# Editing an antibody Fv against a Lactococcus DNA-binding protein

The target is a DNA-binding protein from Lactococcus: MSRTGITVDNKMIDAEGISNFYSIEVSTARNKICEMKKDKRFMQGDYFRMSGRVWFPAFDEFLKIKDEEKYR

The starting binder, with heavy and light chains each numbered sequentially: VH: QVQLVQSGAEVKKPGASVKVSCKAFGYTFTSHSIHWVRQAPGQGLEWVGWIRPKDGDTNYAQKFQGRVTMTRDTSISTAYMELSRLRSDDTAVYYCARRDIEWDHKAIWGQGTMVTVSS VL: DIQMTQSPSSVSASVGDRVTIACRASESVSKFLNWYQQRPGKAPQLLIYAASKLGSGVPSRFSGSGSGTDFTLTINSLQPEDFATYYCQQNLYSPVTFGGGTKLEIK

Folding the sequences together gives this model.
């Protein structure tokens, strides 16, 4: 799936929303949220201030960075 | 109205500690992190760290690690920053701020607390 | 840590002028870039968030642009009350970092 050229909504999003937006399994979405919580670069309390939700724009940047790291 | 109101100015000697308070009004205190930023006279802004009021989790700039402690009391919607082993170069105005990462919301800063460290 | 480089460090301009202030991040911060105005003796106040969006109550003569590493604050038709220091701030990554500031003096 591609997210190039698609602007993510300015909102908090849960794993089900991520699953629907990116067409991935809900379990995969949960795993990515968990990875983001452990990444020092994203240790900003505001990103995870609601239980089970993440700040969508920051999550999209996290996915972009992880994709770039895979090609290194 | 959303407001952050800070404790009054402090004068301290080197080696002492200071604890600055930041009381939140007009929003759910546990819904946003509180950031602390300082500014030495005539200088720019320097981030000290943040606290998440919901669970007390914190993150401090490397420069302050081991000397700063951020806490909060959710029953009175108040965050605290304590800085120990004060030096003259800790003289600054200390601000608390609710950082607005949601693109539709106004960022809110406290009025600042002057901390003067002198012999 | 993301280094934020602001230029110029100071500028002197007349009422009615157009002023442009630059901010460069050492790595991409996407659109997670704020601009603050600080008047003497006052706390900083948000002008621009998300690189280009006006803060609440901010006059339309202020605008922001950019994404990634290069950002610009523009003040069209400078007013006397715009005398202040301006700071950019990235808030994508921890630690949060600020530019060194740009002092704007009005003749």
């Amino acid at each position: 799936m591609s997210r190039t050229g698609i602007t993510v909504d300015n909102k908090m999003i849960d794993a089900e929303g991520i699953s629907n937006f990116y067409s991935i399994e809900v379990s995969t979405a949960r795993n990515k949220i968990c990875e983001m919580k452990k990444d020092k670069r994203f240790m900003q309390g505001d990103y995870f201030r609601m239980s089970g939700r993440v700040w969508f724009p920051a999550f999209d940047e996290f996915l972009k960075i992880k994709d770039e790291e895979k090609y290194r | 109205q959303v407001q952050l109101v800070q404790s009054g100015a402090e004068v301290k000697k080197p080696g002492a500690s200071v604890k600055v308070s930041c009381k939140a009004f007009g929003y759910t205190f546990t819904s946003h992190s509180i950031h602390w930023v300082r500014q030495a006279p005539g200088q720019g802004l320097e981030w000290v760290g943040w606290i998440r009021p919901k669970d007390g989790d914190t993150n401090y700039a490397q420069k302050f690690q081991g000397r700063v402690t951020m806490t909060r009391d959710t029953s009175i919607s108040t965050a605290y920053m304590e800085l120990s082993r004060l030096r003259s170069d800790d003289t600054a105005v200390y601000y608390c701020a609710r950082r607005d990462i949601e693109w539709d919301h106004k960022a809110i800063w406290g009025q600042g607390t002057m901390v003067t460290v002198s012999s | 840590d993301i280094q934020m480089t602001q230029s110029p460090s100071s500028v002197s301009a007349s009422v009615g002028d157009r002023v442009t202030i630059a901010c460069r991040a050492s790595e991409s911060v996407s659109k997670f870039l704020n601009w603050y105005q600080q008047r003497p003796g006052k706390a900083p106040q948000l002008l621009i968030y998300a690189a280009s969006k006006l803060g609440s109550g901010v006059p339309s003569r202020f605008s922001g642009s950019g994404s990634g590493t290069d950002f610009t604050l523009t003040i069209n038709s400078l007013q006397p009350e715009d005398f202040a220091t301006y700071y950019c701030q990235q808030n994508l990554y921890s630690p949060v970092t600020f530019g060194g500031g740009t002092k704007l003096e009005i003749k």

Nothing here is measured; every structure and outcome is a computed prediction.

## The light-chain loops and heavy CDR-H2 and CDR-H3

Problem: The backbones of light Asn91 and Leu92 hydrogen-bond to target Gln44 and Tyr47, and the leucine rests against target Glu61. Does light N91Q/L92A weaken or strengthen the association?

Solution: It is predicted to weaken it greatly. No reliable pose emerges, so contacts cannot show which edit is responsible.

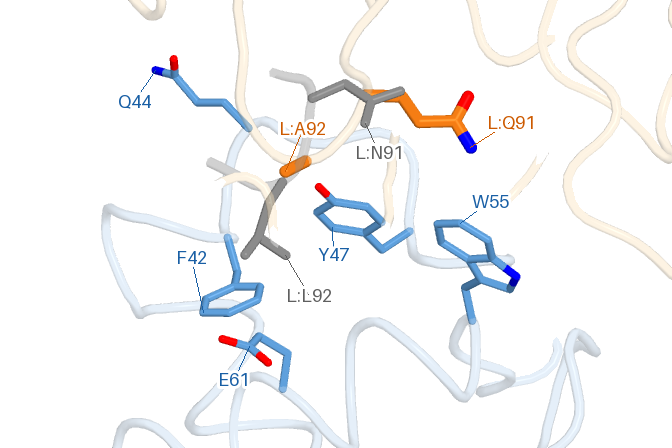
Light N91Q/L92A near target Gln44, Tyr47 and Glu61, with old side chains gray, new ones orange and target residues blue. Only one of the repeated predictions is pictured each time, with dashes for its possible hydrogen bonds; the text follows the consensus of the predictions, so the two can differ.

Problem: Light Ser30 touches and hydrogen-bonds to target Glu61. Would dropping light S30Y from consideration mean missing a better binder?

Solution: No, predicted binding declines sharply, and the binder cannot be placed with confidence. Tyrosine may be too large to reproduce serine's short-range bond.

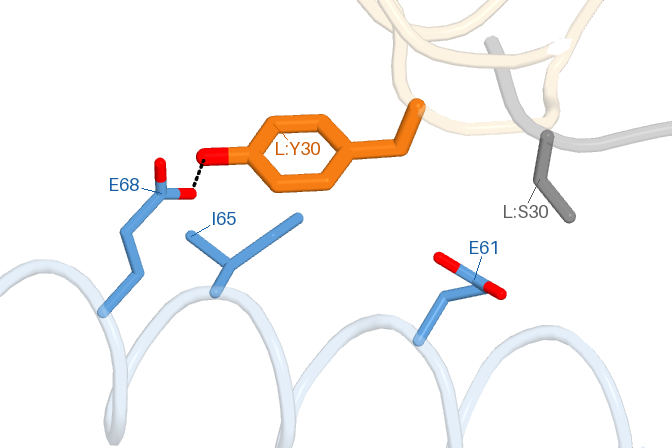
Light S30Y near target Glu61, Ile65 and Glu68.

Problem: Heavy Lys54, in CDR-H2, has no consistent target contact. Predict the effect of heavy K54E on complex formation.

Solution: Complex formation is predicted to be favoured, and this variant becomes the parent sequence. The glutamate lies against target Met50 and hydrogen-bonds to its backbone. Target Asp46 gains a bond to heavy His35 but loses its salt bridge to heavy Arg99. With target Arg49 nearby, an acid plausibly suits this spot better than lysine.

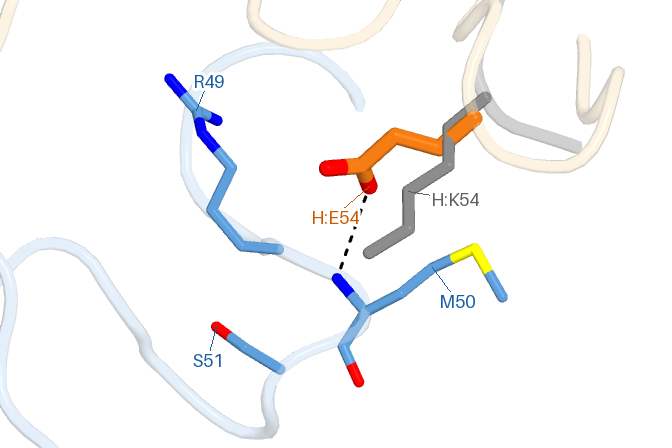
Heavy K54E near target Arg49, Met50 and Ser51.

Problem: Heavy Ile101 sits against target Tyr47 and Trp55. Light Leu92 touches target Phe42 and Glu61 and shares a backbone hydrogen bond with target Met43. Would heavy I101V with light L92P be a gain or a loss?

Solution: A large predicted loss, with no dependable pose. Proline constrains the backbone and lacks an amide hydrogen, so it may distort CDR-L3, although the shorter valine could also contribute.

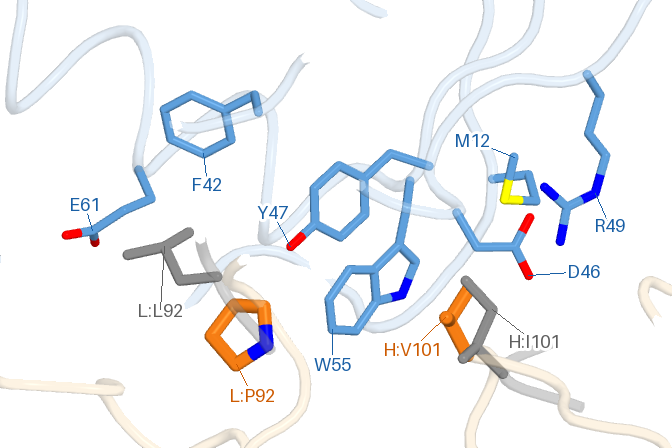
Heavy I101V and light L92P near target Phe42, Tyr47, Trp55 and Glu61.

Problem: In the parent sequence carrying heavy Glu54, light Ser30 still bonds to target Glu61. Would light S30Y compromise the binder's hold here?

Solution: Yes, the modelled hold loosens. Tyrosine lies along target Glu61 and Ile65 and bonds to target Glu68, but the Glu61 hydrogen bond disappears, as do heavy Ser33's contacts with target Gly45. The longer reach apparently fails to repay those losses.

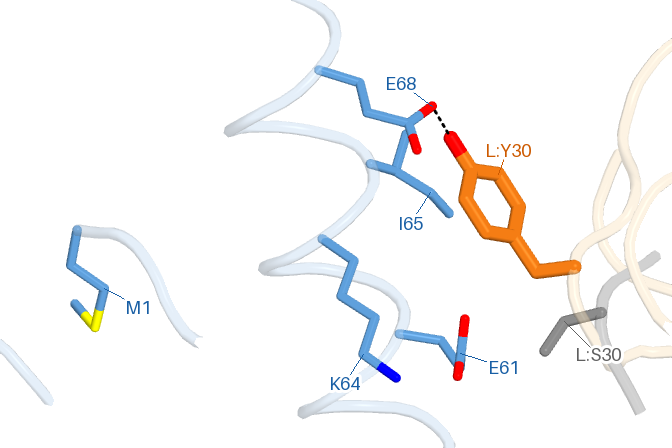
Light S30Y near target Glu61, Lys64, Ile65 and Glu68.

## Around target Phe42, Tyr47 and Trp55

Problem: Heavy Trp50 covers target Met43 to Gly45, heavy Ile101 meets target Tyr47 and Trp55, and light Tyr93 meets target Arg41, Phe42 and Ile65. Claim: heavy W50T/I101W with light Y93F binds about as well as the parent sequence. True or false?

Solution: False; the variant is predicted to bind worse. Heavy Thr50 only grazes target Met43 and Gln44, heavy Trp101 contacts target Met12, Arg49 and Trp55, and light Phe93 keeps target Phe42 and Ile65. Losing the broad ring at heavy 50 is a plausible cause, though not isolated.

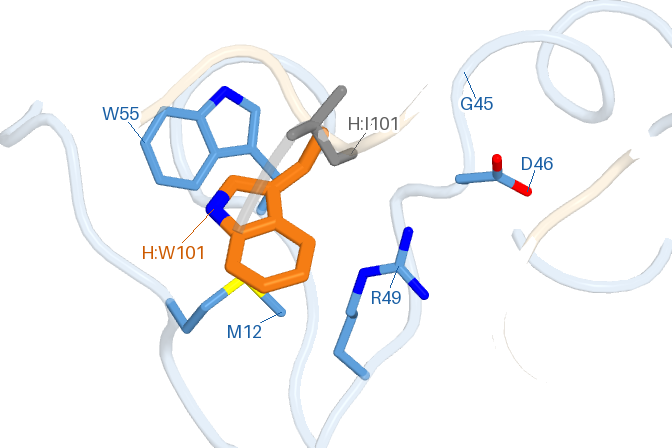
Heavy I101W near target Met12, Arg49 and Trp55, with the old binder laid onto the new pose.

Problem: Heavy His35 hydrogen-bonds to target Asp46 and light Asn91 to target Tyr47, while light Tyr93 touches target Arg41, Phe42 and Ile65. Does heavy H35Y with light N91I/Y93A weaken or strengthen the association?

Solution: It greatly weakens the predicted association. The pose shifts, and heavy Tyr35 and light Ile91 merely brush their former partners. Light Ala93 offers only a backbone bond to target Tyr47. Removing polar bonds and aromatic packing together probably costs too much.

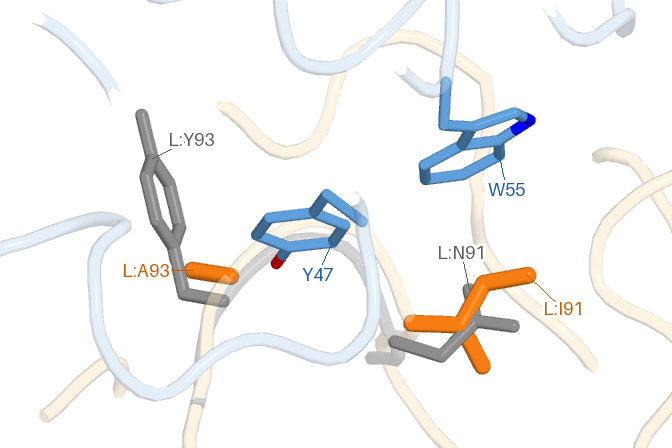
Light N91I/Y93A near target Tyr47 and Trp55, with the old binder laid onto the new pose.

Problem: Light Phe32, in CDR-L1, nestles against target Tyr47, Pro57, Ala58 and Glu61. Would passing over light F32E mean missing a better binder?

Solution: No, computed binding falls steeply, and no trustworthy pose remains. Glutamate probably fits poorly because it brings a charge to a largely nonpolar patch, beside the like-charged target Glu61.

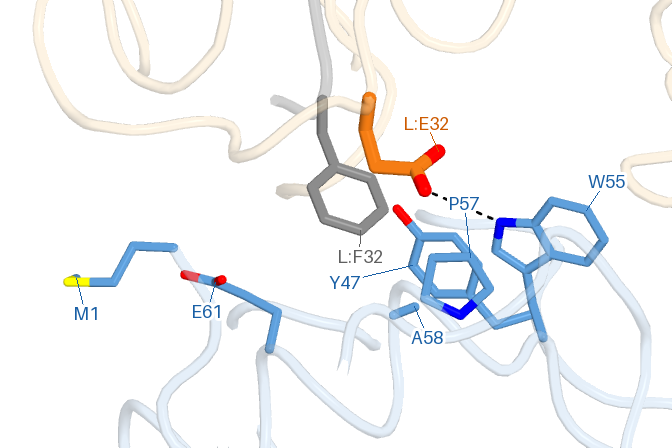
Light F32E near target Tyr47, Pro57, Ala58 and Glu61.

Problem: Light Asn91 bonds to target Tyr47 through both backbone and side chain. Predict the effect of light N91V on complex formation.

Solution: Complex formation is predicted to be disfavoured. The backbone bond survives, but valine's side chain cannot hydrogen-bond, which suggests that the asparagine amide matters. Heavy Glu54 also loses its bond to target Met50.

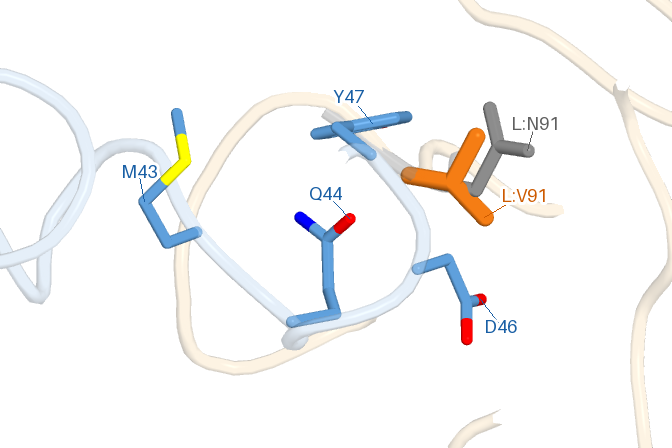
Light N91V near target Gln44, Asp46 and Tyr47.

## The heavy-chain loops around target Gly45

Problem: Heavy Ser33 touches target Gly45 and bonds to its backbone. Heavy Glu102 touches target Met12 and forms a salt bridge with target Arg53. Would heavy S33V/E102D be a gain or a loss?

Solution: Neither; predicted binding is about the same, and the parent sequence stays. Valine still touches target Gly45 without the bond, and aspartate pairs with target Arg49 instead. Gains and losses seem to cancel.

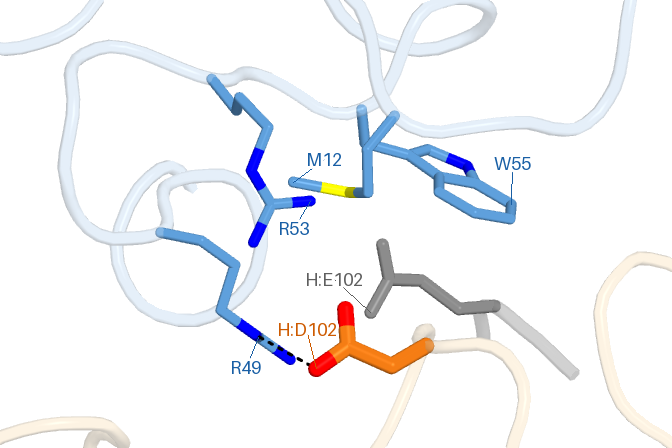
Heavy E102D near target Met12, Arg49 and Arg53.

Problem: Heavy Arg52 skims target Gln44, Gly45 and Phe48, heavy Asp55 has no stable contact, and light Phe32 meets target Tyr47, Pro57, Ala58 and Glu61. Would heavy R52E/D55L with light F32W compromise the hold?

Solution: Yes, the hold is expected to weaken. In a shifted pose, heavy Glu52 meets target Arg49, heavy Leu55 meets target Met50, and light Trp32 meets target Trp55 and Pro57. Lost hydrogen bonds to target Gly45 and Glu61 may outweigh this packing, but no single edit can be blamed.

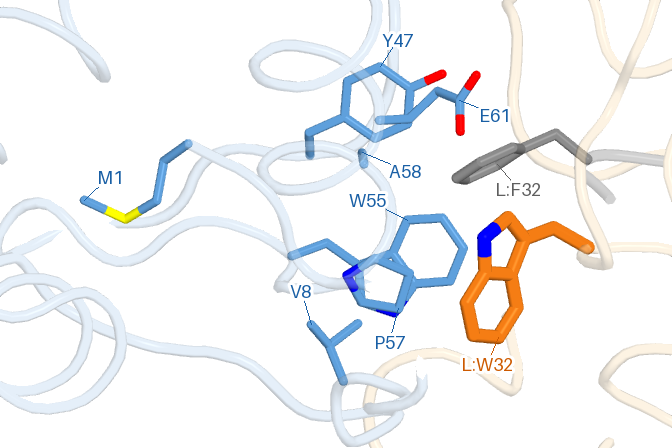
Light F32W near target Tyr47, Trp55 and Pro57.

Problem: Heavy Ser33 bonds to target Gly45, heavy Asn59 has no lasting contact, and light Tyr93 touches target Arg41, Phe42 and Ile65. Claim: heavy S33Y/N59S with light Y93F binds about as well as the parent sequence. True or false?

Solution: False; the variant is predicted to bind better and becomes the parent sequence. Heavy Tyr33 rests on target Asp46 and bonds to it through the binder's backbone, heavy Ser59 bonds to target Gln44, and light Phe93 keeps target Phe42. Heavy Asp100 gains a salt bridge to target Arg49. These polar contacts may explain the gain, which belongs to the edits jointly.

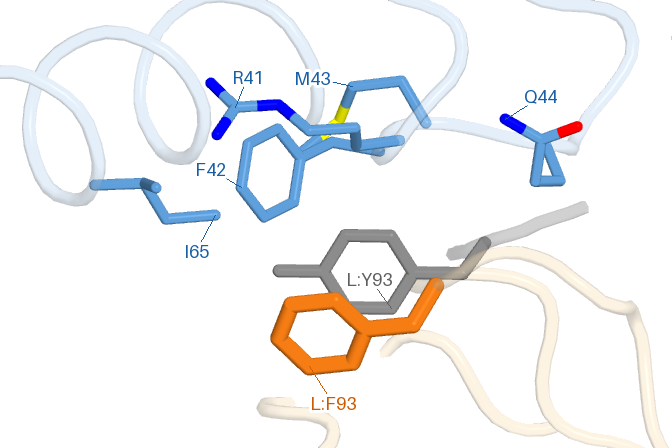
Light Y93F near target Arg41, Phe42 and Ile65.

## CDR-H3 and CDR-L1 at target Trp55

Problem: Heavy Ile101 touches target Tyr47 and Trp55, heavy Trp103 has no consistent contact, and light Phe32 touches target Tyr47, Pro57, Ala58 and Glu61. Does heavy I101L/W103P with light F32W weaken or strengthen the association?

Solution: It is predicted to weaken it. The pose moves: heavy Leu101 meets target Asp46 and Trp55, heavy Pro103 hardly reaches target Asn10, and light Trp32 meets target Asn10, Trp55 and Pro57. Heavy Asp57 loses a salt bridge to target Lys40. The contacts give no clear cause.

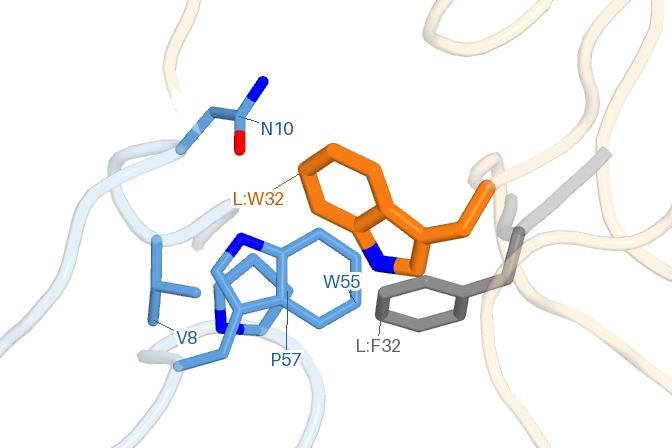
Light F32W near target Asn10, Trp55 and Pro57, with the old binder laid onto the new pose.

Problem: Heavy Asp104 has no stable target contact, and light Phe32 still touches target Tyr47, Pro57, Ala58 and Glu61. Would discarding heavy D104P with light F32W mean missing a better binder?

Solution: Yes, predicted binding improves, and both edits join the parent sequence. The pose shifts, with light Trp32 again on target Asn10, Trp55 and Pro57, and heavy His35 regains its bond to target Asp46. Heavy Pro104 makes no lasting contact but may stiffen CDR-H3. Since light F32W also appears in variants that fare worse, its value may depend on its companions.

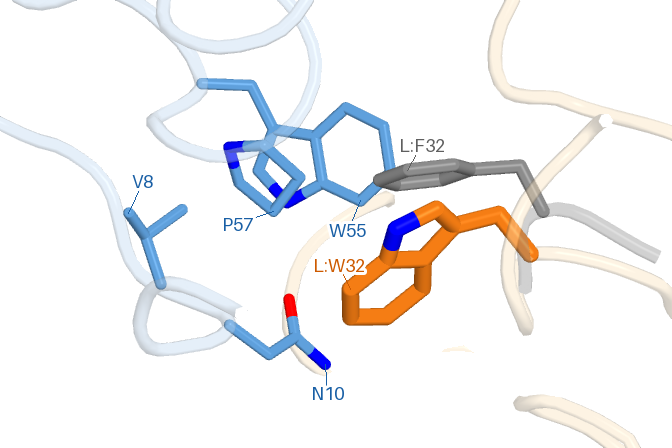
Light F32W near target Val8, Asn10, Trp55 and Pro57, with the old binder laid onto the new pose.

Problem: Heavy Ser59 bonds to target Gln44, heavy Arg99 forms a salt bridge with target Asp46, and heavy Ile101 touches target Tyr47 and Trp55. Predict the effect of heavy S59N/R99S/I101L on complex formation.

Solution: Complex formation is predicted to be favoured, and the edits are kept. The restored asparagine holds target Gln44 and adds a bond to the backbone of target Met43. Serine hydrogen-bonds to target Asp46, which leucine now touches along with both aromatic rings. A closer fit around that aspartate may compensate for the salt bridge, though no edit is isolated.

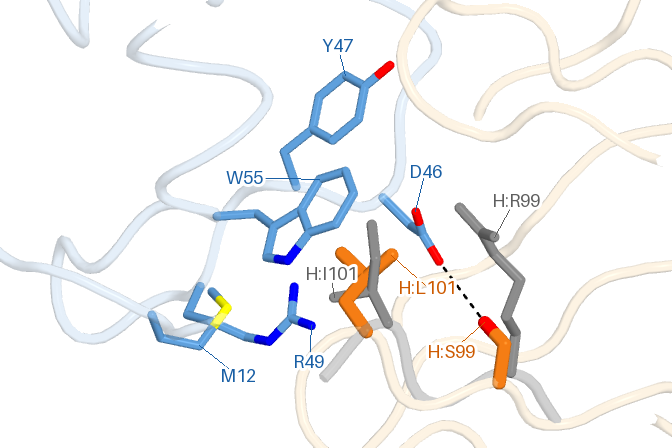
Heavy R99S/I101L near target Asp46, Tyr47 and Trp55.

## The whole interface

This last variant is the best overall, predicted to bind far better than the start: VH: QVQLVQSGAEVKKPGASVKVSCKAFGYTFTSHYIHWVRQAPGQGLEWVGWIRPEDGDTNYAQKFQGRVTMTRDTSISTAYMELSRLRSDDTAVYYCARSDLEWPHKAIWGQGTMVTVSS VL: DIQMTQSPSSVSASVGDRVTIACRASESVSKWLNWYQQRPGKAPQLLIYAASKLGSGVPSRFSGSGSGTDFTLTINSLQPEDFATYYCQQNLFSPVTFGGGTKLEIK

It carries heavy S33Y/K54E/R99S/I101L/D104P and light F32W/Y93F, and its interface is modelled with confidence.

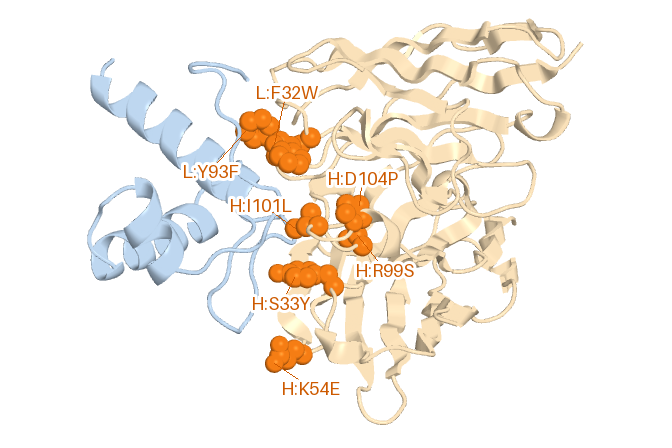
The final complex, with the target pale blue, the binder pale orange and side chains that differ from the start as orange spheres.

The predictions favour nonpolar side chains against the target's rings: an aromatic at light 32 for target Trp55 and Pro57, another at light 93 for target Phe42, and leucine or isoleucine at heavy 101 for target Tyr47 and Trp55.

Along target Met43 to Met50, they favour hydrogen bonding combined with packing. Heavy Trp50 and Asn59 engage target Gln44, while heavy Tyr33, His35 and Ser99 surround target Asp46. Glutamate at heavy 54, beside target Met50, is the only gain traced to a single edit.

They also favour keeping light Ser30 and Asn91, and disfavour tyrosine at light 30, an acid at light 32 and valine at light 91. Replacing light Leu92, shrinking heavy Trp50 or light Tyr93 to a small residue, and placing proline at heavy 103 also look risky, though that evidence comes only from combined edits.